# Side-chain replacements in an antibody against thioredoxin

The antibody Fv in this study covered a mixed surface on thioredoxin from Pseudomonadota: a loop bearing a tryptophan, a helix presenting an arginine among nonpolar residues, and a neighbouring acidic patch.

Target sequence: MYHIHDETKGLIFDVTEESFQKQVIEASHIKPILVDFWADWCAPCRMLTPILETAVAEYAGSWYLAKVEVDDNMRLAGHYKLRGFPTVLLFKDGEIIGRFASAKPLHWVREFIDEHL

Starting antibody: VH: EVQLVQSGAEVKKPGSSVKVSCKASGYTFTDYVIHWVRQAPGQGLEWIGEIIIAYDFTKYNQKFKDRATLTVDKSTSTAYMELSSLRSEDTAVYYCARDLGWEHSLVFAVWGQGTLVTVSS VL: DIQMTQSPSSVSASVGDRVTITCKASQSIINYLAWYQQKPGKSPKLLIYKVGNLQSGVPSRFSDSGSGTDFTLTISSLQPEDFATYFCQQHKRLPVTFGGGTKVEIK

Backbone model:
Amino acid sequence: MYHIHDETKGLIFDVTEESFQKQVIEASHIKPILVDFWADWCAPCRMLTPILETAVAEYAGSWYLAKVEVDDNMRLAGHYKLRGFPTVLLFKDGEIIGRFASAKPLHWVREFIDEHL
Amino acid sequence: EVQLVQSGAEVKKPGSSVKVSCKASGYTFTDYVIHWVRQAPGQGLEWIGEIIIAYDFTKYNQKFKDRATLTVDKSTSTAYMELSSLRSEDTAVYYCARDLGWEHSLVFAVWGQGTLVTVSS
Amino acid sequence: DIQMTQSPSSVSASVGDRVTITCKASQSIINYLAWYQQKPGKSPKLLIYKVGNLQSGVPSRFSDSGSGTDFTLTISSLQPEDFATYFCQQHKRLPVTFGGGTKVEIK
């Protein structure tokens, strides 16, 4: 079982280029990881954050939320060819099984999770 | 043609509240973010908070989160900032500002003329 | 919070002079820096954002440079309307923060 090291959140943790392999790719073999690529200058990102926080709490540890600040982790953004923000990737068993861009309301996020997991 | 027009100067006593208005014109009000920034006399600029109008979503500088309230009236294209429990150090010119757009939402492209709030006994 | 340190606090200059203002961030802001001009009794006016992006209507004598933590605003040939106070602002993280200002005044 992968140890999730963001002790202050339990379900939500910050991820960097250096930790992505362990905290997202490898960890997704244990439980799915929803990855939010965000930046503070991005207004839709600021709106989406509390929505994803609500969603991850509602699902009670069925999946975890990883947060990647894009300007501090440009190689990840480039690797996944992200064209706009926010961009959200859902990882399971080391693979992307779903993605969406732009801010979405909570009911849309629930449907997205349910359709893919 | 894009304008932000603020309410007039106010003189307030310590412990009271002030509500400053900011009327927008010349653009689609709900497509942008409104920020509030203040400038104490002879000092620099300080960010108070923002409202993302389309979603009625607010975020505050931690310094102000217990005293500031940002709201909008979409029908009149007007933003409001209320600051409570006023102190003498709240004496400042208060500005509303509109962002530059989606990818530069923390850049202040259009500013209101400012509202002087003076807090004195 | 990211602290923005601006220098000098004031500069005396003549029309036609080249004026340089510096701004330093307490941690990297990459190129998310904006510059504003403020005249007495007036609101700030956006000049440049995200290093190198001149706002519409701003004269080409204004330019900036820098990345990471160290940034510079340059006025290549000072004009009478350029006597004002200039502020830098980081726009990478909330809360956004401003430099303390540089007053450019007539010599």

Antibody residues are marked HC (heavy chain) or LC (light chain) and numbered sequentially along each chain; unmarked residues belong to thioredoxin. All structures and binding effects were computed, and would need experiments to confirm them.

At the start, CDR-H2 lay along the helix, where HC E50 formed a salt bridge with R46. CDR-H3 met the region around W41, and the light chain reached D71 and D72. Each candidate was made from the best design so far, the incumbent, and compared with it.

## 1. HC W102I and LC I30E

Predicted affinity was roughly maintained in the HC W102I, LC I30E variant. HC W102 had rested on P44, whereas isoleucine only grazed A43, and LC E30 lost its predecessor's contact with D71. The antibody shifted, bringing HC I52 onto M47 and HC Y55 onto P50 and I51, which may have offset the losses. The starting design remained the incumbent.

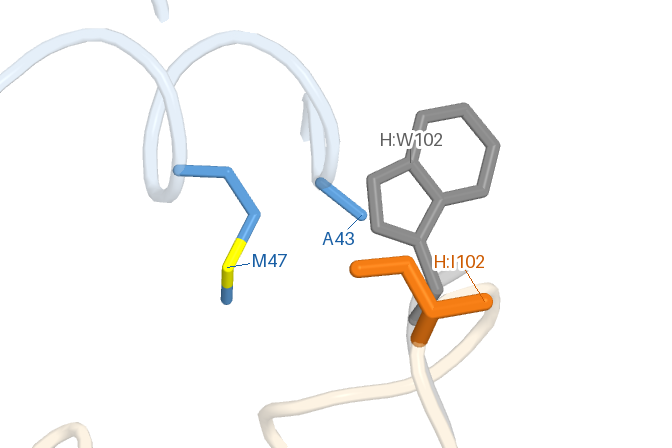
HC W102I near A43 and M47, with the old binder laid onto the new pose (old side chain gray, new one orange, target residues blue). Each close-up shows one of several predicted models, with close polar atoms joined by dashes; some don't hold up in repeat predictions, and the text doesn't count them.

## 2. LC I30N and LC K92R

When LC I30N and LC K92R were examined together, modelled binding was enhanced. The lysine had paired with D72 alone, but arginine, with its broad guanidinium group, bridged to E69 as well. LC N30 kept little of the isoleucine's contact with D71. Wider charge pairing was a plausible cause, although neither replacement was tested alone. Both were carried forward.

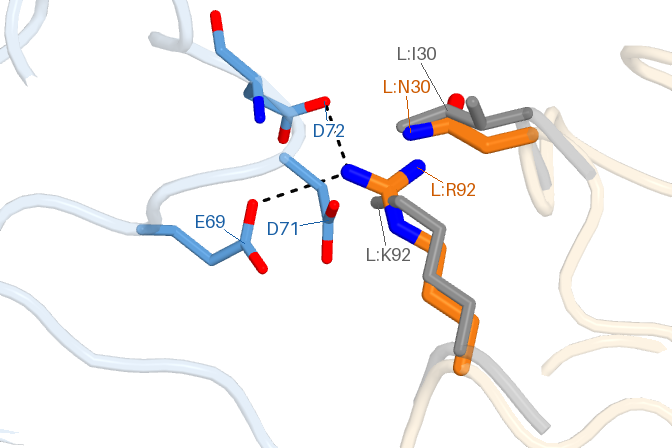
LC K92R and LC I30N beside E69, D71 and D72.

## 3. LC R93W

For LC R93W, the predicted outcome was a gain of affinity. Tryptophan gave up the arginine's salt bridges to E69 and D72 but still lay against E69, while LC L94 took over packing on D40 from HC L106. With LC R92 already pairing with those acids, a broad ring may have been more useful than another positive charge. The replacement was kept.

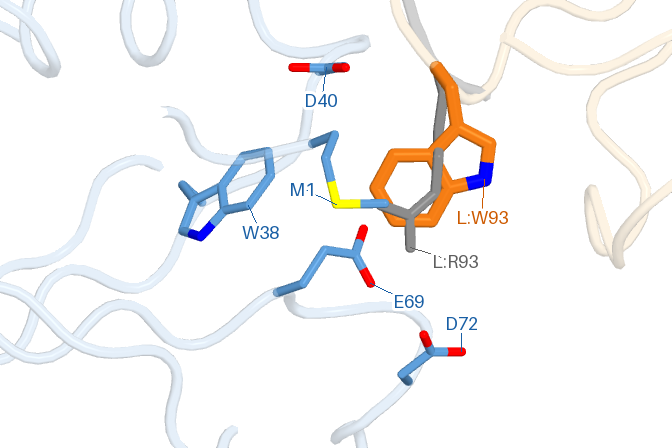
LC R93W among W38, D40, E69 and D72.

## 4. HC Y55F, HC K59N, LC N30D and LC Y32T

Relative to the incumbent, HC Y55F, HC K59N, LC N30D and LC Y32T greatly weakened the computed association. The complex could not be modelled reliably, so its contacts were unknown. Previously HC Y55 had touched M47, and LC Y32 had packed and hydrogen-bonded with W41 and D71. Losing the latter ring, or placing an aspartate near D71, may have been costly. None of the replacements was retained.

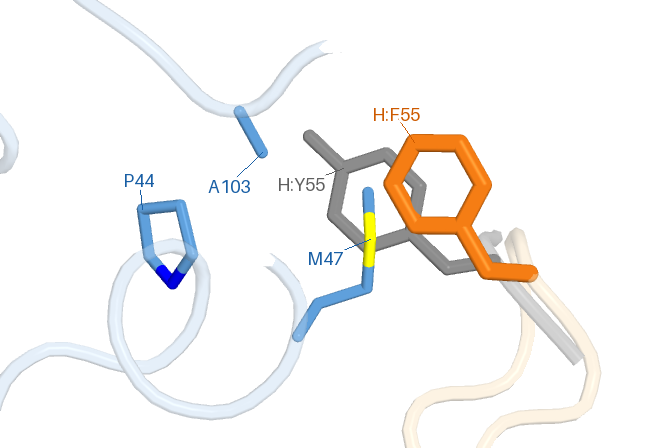
HC Y55F laid onto the earlier pose, near P44, M47 and A103.

## 5. HC F57Y and LC R92Y

Once HC F57Y and LC R92Y were made, the predicted interaction was severely undermined. No dependable structure emerged. Tyrosine could not reproduce the salt bridges from LC R92 to E69 and D72, and the other replacement added a hydroxyl to a ring that had lain against R46 and M47. Either could have contributed, and the incumbent stood.

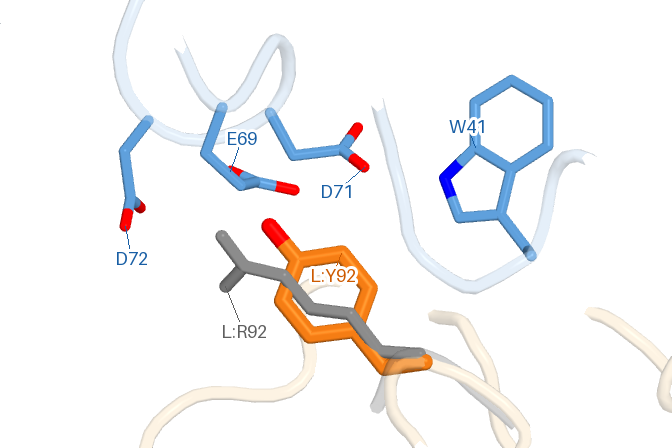
LC R92Y superimposed on the earlier pose, with W41, E69, D71 and D72.

## 6. HC D56G, HC F57R, HC D99S and LC N30S

Carrying HC D56G, HC F57R, HC D99S and LC N30S, the antibody was expected to attach far less firmly. HC R57 merely brushed M47 and P50, and R46 lost its packing with the phenylalanine, HC E50 and HC L106. A positive charge near R46 may have been unfavorable. The other replaced residues had made little or no contact, but could have influenced loop shape. The candidate was set aside.

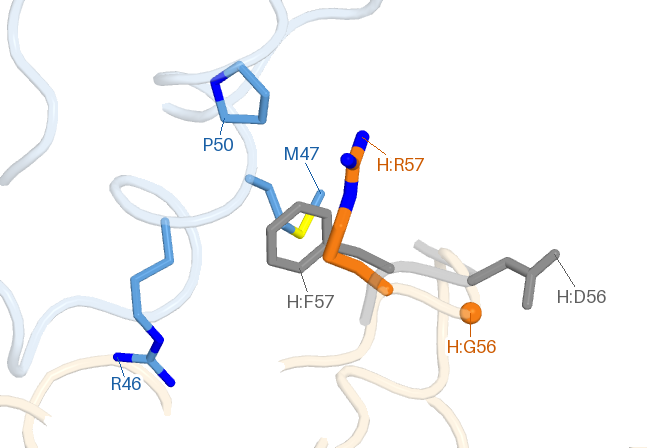
HC F57R and HC D56G with R46, M47 and P50.

## 7. HC F57D

The HC F57D variant's predicted affinity decreased. Aspartate still touched M47, but it lost the ring's contact with R46 and formed no salt bridge in its place. Gains elsewhere, including a hydrogen bond from HC K59 to the R46 backbone, apparently did not compensate for the missing nonpolar surface. Phenylalanine stayed.

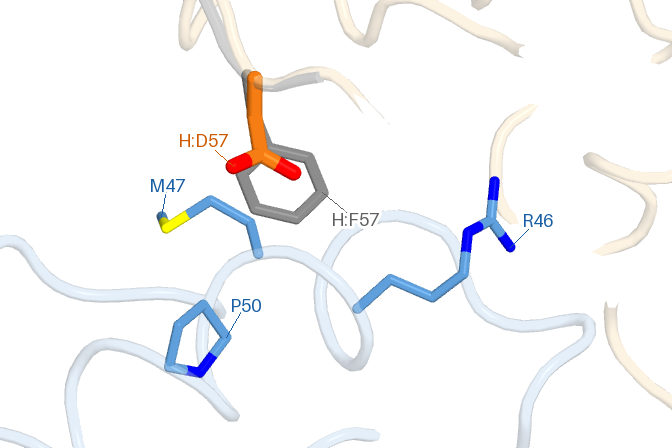
HC F57D beside R46, M47 and P50.

## 8. HC F57E

HC F57E was examined next, and it diminished modelled binding. Despite its longer reach, glutamate only skimmed R46 and P50, without the ring's packing on M47, and HC L106 lost contact with R46. Together with the aspartate result, this suggested that the helix face suited a nonpolar ring better than a charge opposite to that of R46. The incumbent was unchanged.

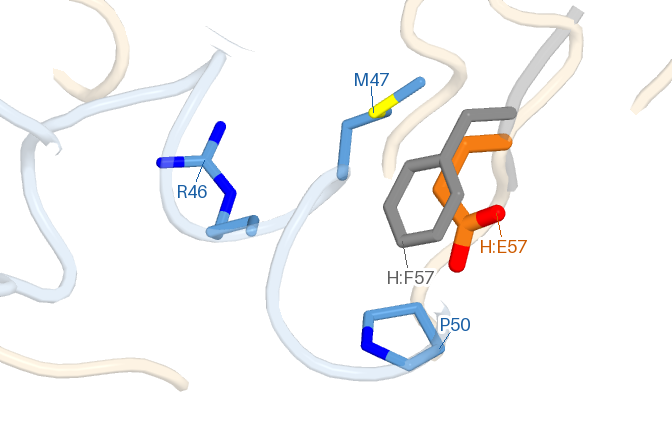
HC F57E beside R46, M47 and P50.

## 9. HC W102E, HC L106G, LC W93Y and LC L94V

For HC W102E, HC L106G, LC W93Y and LC L94V, the prediction was a large loss of affinity. Glycine removed the leucine's packing against W41 and R46, and HC S105 lost its hydrogen bond to R46. HC E102 no longer reached P44, LC Y93 met D40 instead of E69, and LC V94 kept the backbone hydrogen bond to D40. A gap at HC 106 was a plausible but unproven cause. Nothing was carried forward.

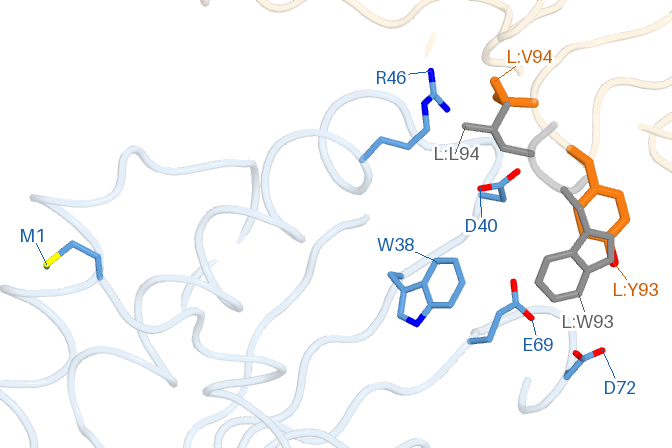
LC L94V and LC W93Y with W38, D40, R46 and E69.

## 10. HC E50Q and LC Y32W

Compared with the incumbent, HC E50Q and LC Y32W sharply weakened the predicted association, and the antibody's placement became uncertain. Glutamine lacked the charge that had paired HC E50 with R46. Tryptophan added bulk and removed a hydroxyl where LC Y32 had hydrogen-bonded to W41 and D71. Their effects could not be separated, and both were dropped.

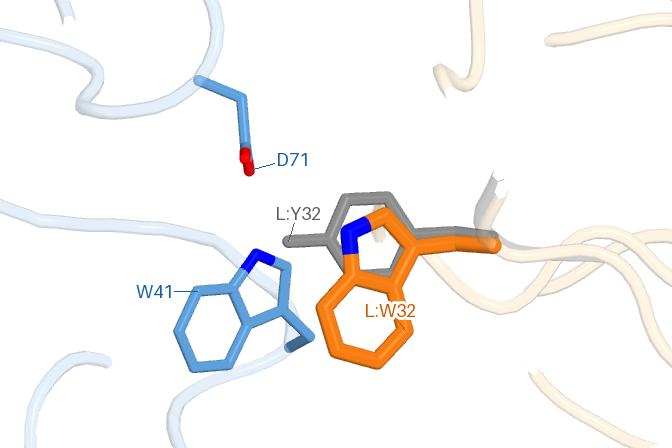
LC Y32W laid onto the earlier pose, beside W41 and D71.

## 11. HC D99Q and LC W93R

With HC D99Q and LC W93R in place, the computed interaction was badly undermined. HC Q99 gained a hydrogen bond to R46 where aspartate had made no lasting contact, but HC S105 lost its bonds to R46 and the W41 backbone. LC R93 gave up packing on E69 and scarcely reached W38 and D40. Reversing candidate 3 probably contributed, and glutamine may have competed with serine for R46. The incumbent held.

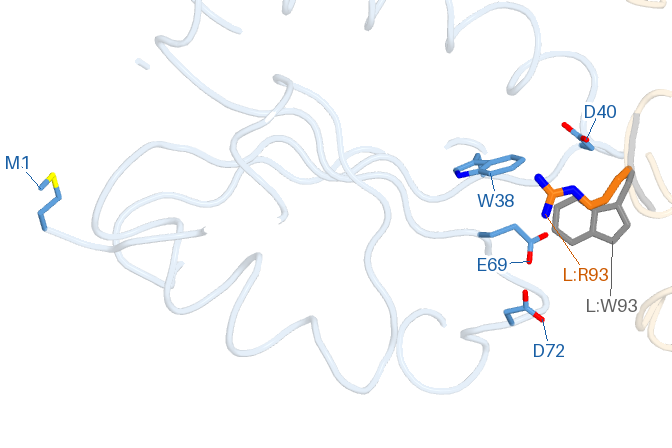
LC W93R among W38, D40, E69 and D72.

## 12. HC L106D

Bearing HC L106D, the antibody was predicted to attach much less firmly. No trustworthy arrangement of the complex was found. Leucine had packed against W41 and R46, and a carboxylate there would probably have paid heavily for shedding water, especially near the acidic D40. Leucine was retained.

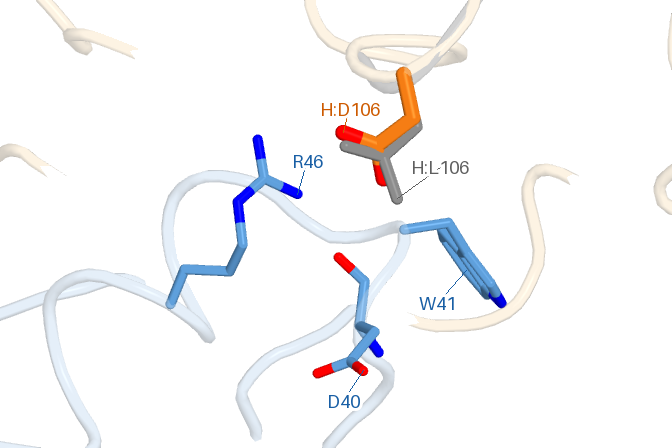
HC L106D superimposed on the earlier pose, with D40, W41 and R46.

## 13. HC W102E, LC N30S, LC N31S and LC L94I

Predicted affinity increased in the variant with HC W102E, LC N30S, LC N31S and LC L94I. Isoleucine preserved the leucine's backbone hydrogen bond to D40 and its packing on D40 and R46. HC E102 gave up P44, and neither serine made a lasting contact. Elsewhere, HC E103 settled against W41 and LC W93 against W38. These indirect gains may have helped, but the contacts singled out no replacement. All four entered the incumbent.

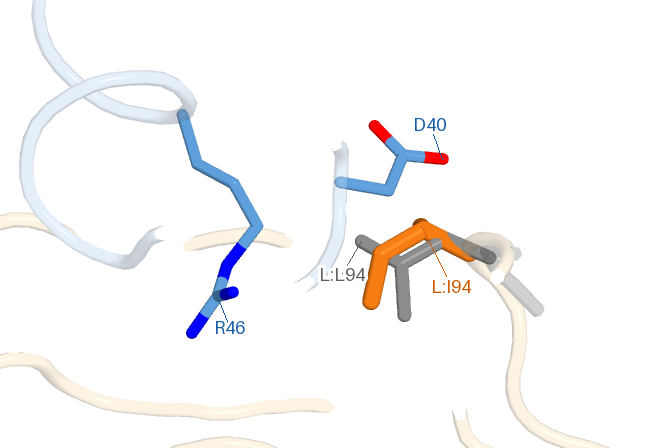
LC L94I beside D40 and R46.

## 14. HC S105K and LC Y32N

Examined as a pair, HC S105K and LC Y32N greatly diminished modelled binding. Lysine rested on A43 without the serine's hydrogen bonds to R46 and the W41 backbone. Asparagine still bonded to D71 but lost the tyrosine's hold on W41. Packing around R46 also thinned, and a new salt bridge from LC R92 to D71 apparently fell short of compensating. Neither replacement was kept.

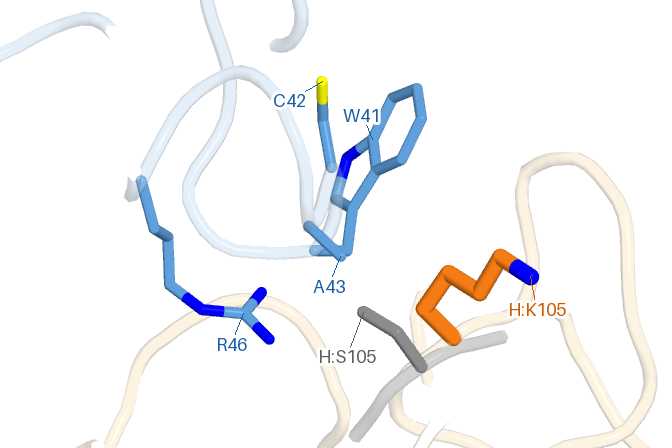
HC S105K with W41, C42, A43 and R46.

## 15. LC W93K

For LC W93K, the computed outcome was a loss of affinity. Tryptophan had lain against W38 and E69, whereas lysine made only glancing contact with D40 and E69. As in candidate 3, this position seemed to reward a broad ring over a positive charge, despite the nearby acids. Tryptophan remained.

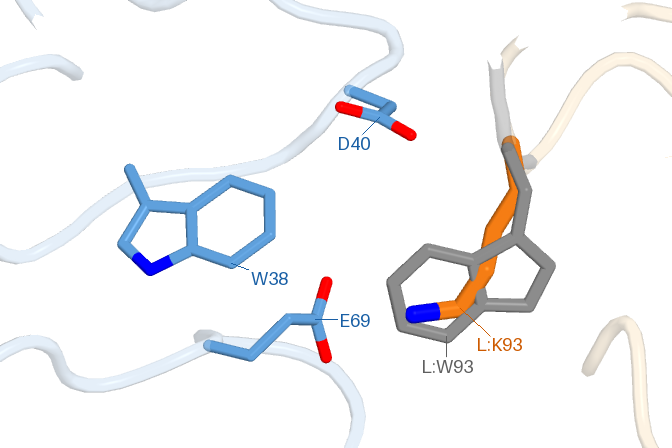
LC W93K near W38, D40 and E69.

## 16. HC E50A

Relative to the incumbent, HC E50A greatly weakened the predicted association, leaving no reliable model of the complex. Alanine had neither the charge for the salt bridge to R46 nor the glutamate's length for packing against it. This single replacement suggested that the pairing anchored the interface, consistent with candidate 10. Glutamate was kept.

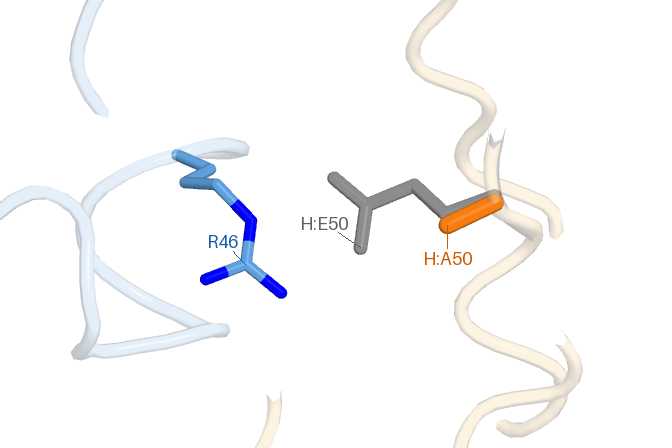
HC E50A laid onto the earlier pose, beside R46.

## The resulting design

Candidate 13 was the best overall, with far better predicted binding than the starting antibody and a confidently modelled interface. It differed from the start by HC W102E, LC I30S, LC N31S, LC K92R, LC R93W and LC L94I.

Final antibody: VH: EVQLVQSGAEVKKPGSSVKVSCKASGYTFTDYVIHWVRQAPGQGLEWIGEIIIAYDFTKYNQKFKDRATLTVDKSTSTAYMELSSLRSEDTAVYYCARDLGEEHSLVFAVWGQGTLVTVSS VL: DIQMTQSPSSVSASVGDRVTITCKASQSISSYLAWYQQKPGKSPKLLIYKVGNLQSGVPSRFSDSGSGTDFTLTISSLQPEDFATYFCQQHRWIPVTFGGGTKVEIK

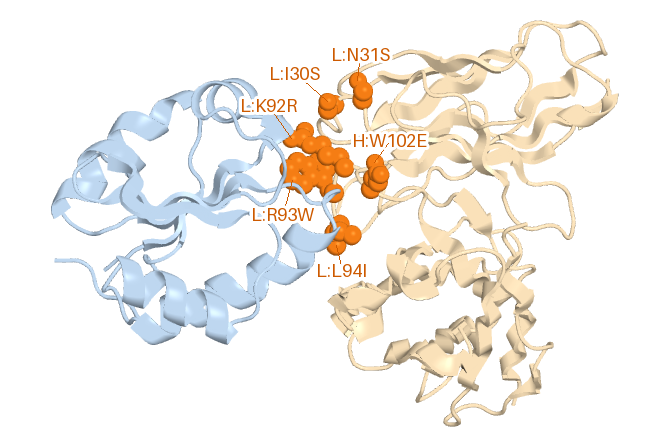
The whole final complex, with thioredoxin pale blue, the antibody pale orange and side chains that differ from the start as orange spheres.

## What this surface asked of a binder

The predictions favored a close fit around W41 and R46. This came from an acid at HC 50 paired with R46, a small hydrogen-bonding serine at HC 105, a nonpolar leucine at HC 106 and a tyrosine at LC 32 spanning W41 and D71. The evidence was most direct for HC 50 and HC 106, which were each replaced alone.

Around this core, they favored phenylalanine at HC 57 against the helix and tryptophan at LC 93 against W38 and E69. Combined replacements also supported arginine at LC 92 for E69 and D72, and isoleucine or leucine at LC 94 against D40 and R46. HC 102, LC 30 and LC 31 accepted polar residues that made no lasting contact.

The predictions argued against removing the acid at HC 50, placing an acid at HC 57 or HC 106, or putting a positive charge at LC 93. A nearby opposite charge on thioredoxin was not enough reason to give up a well-packed nonpolar side chain.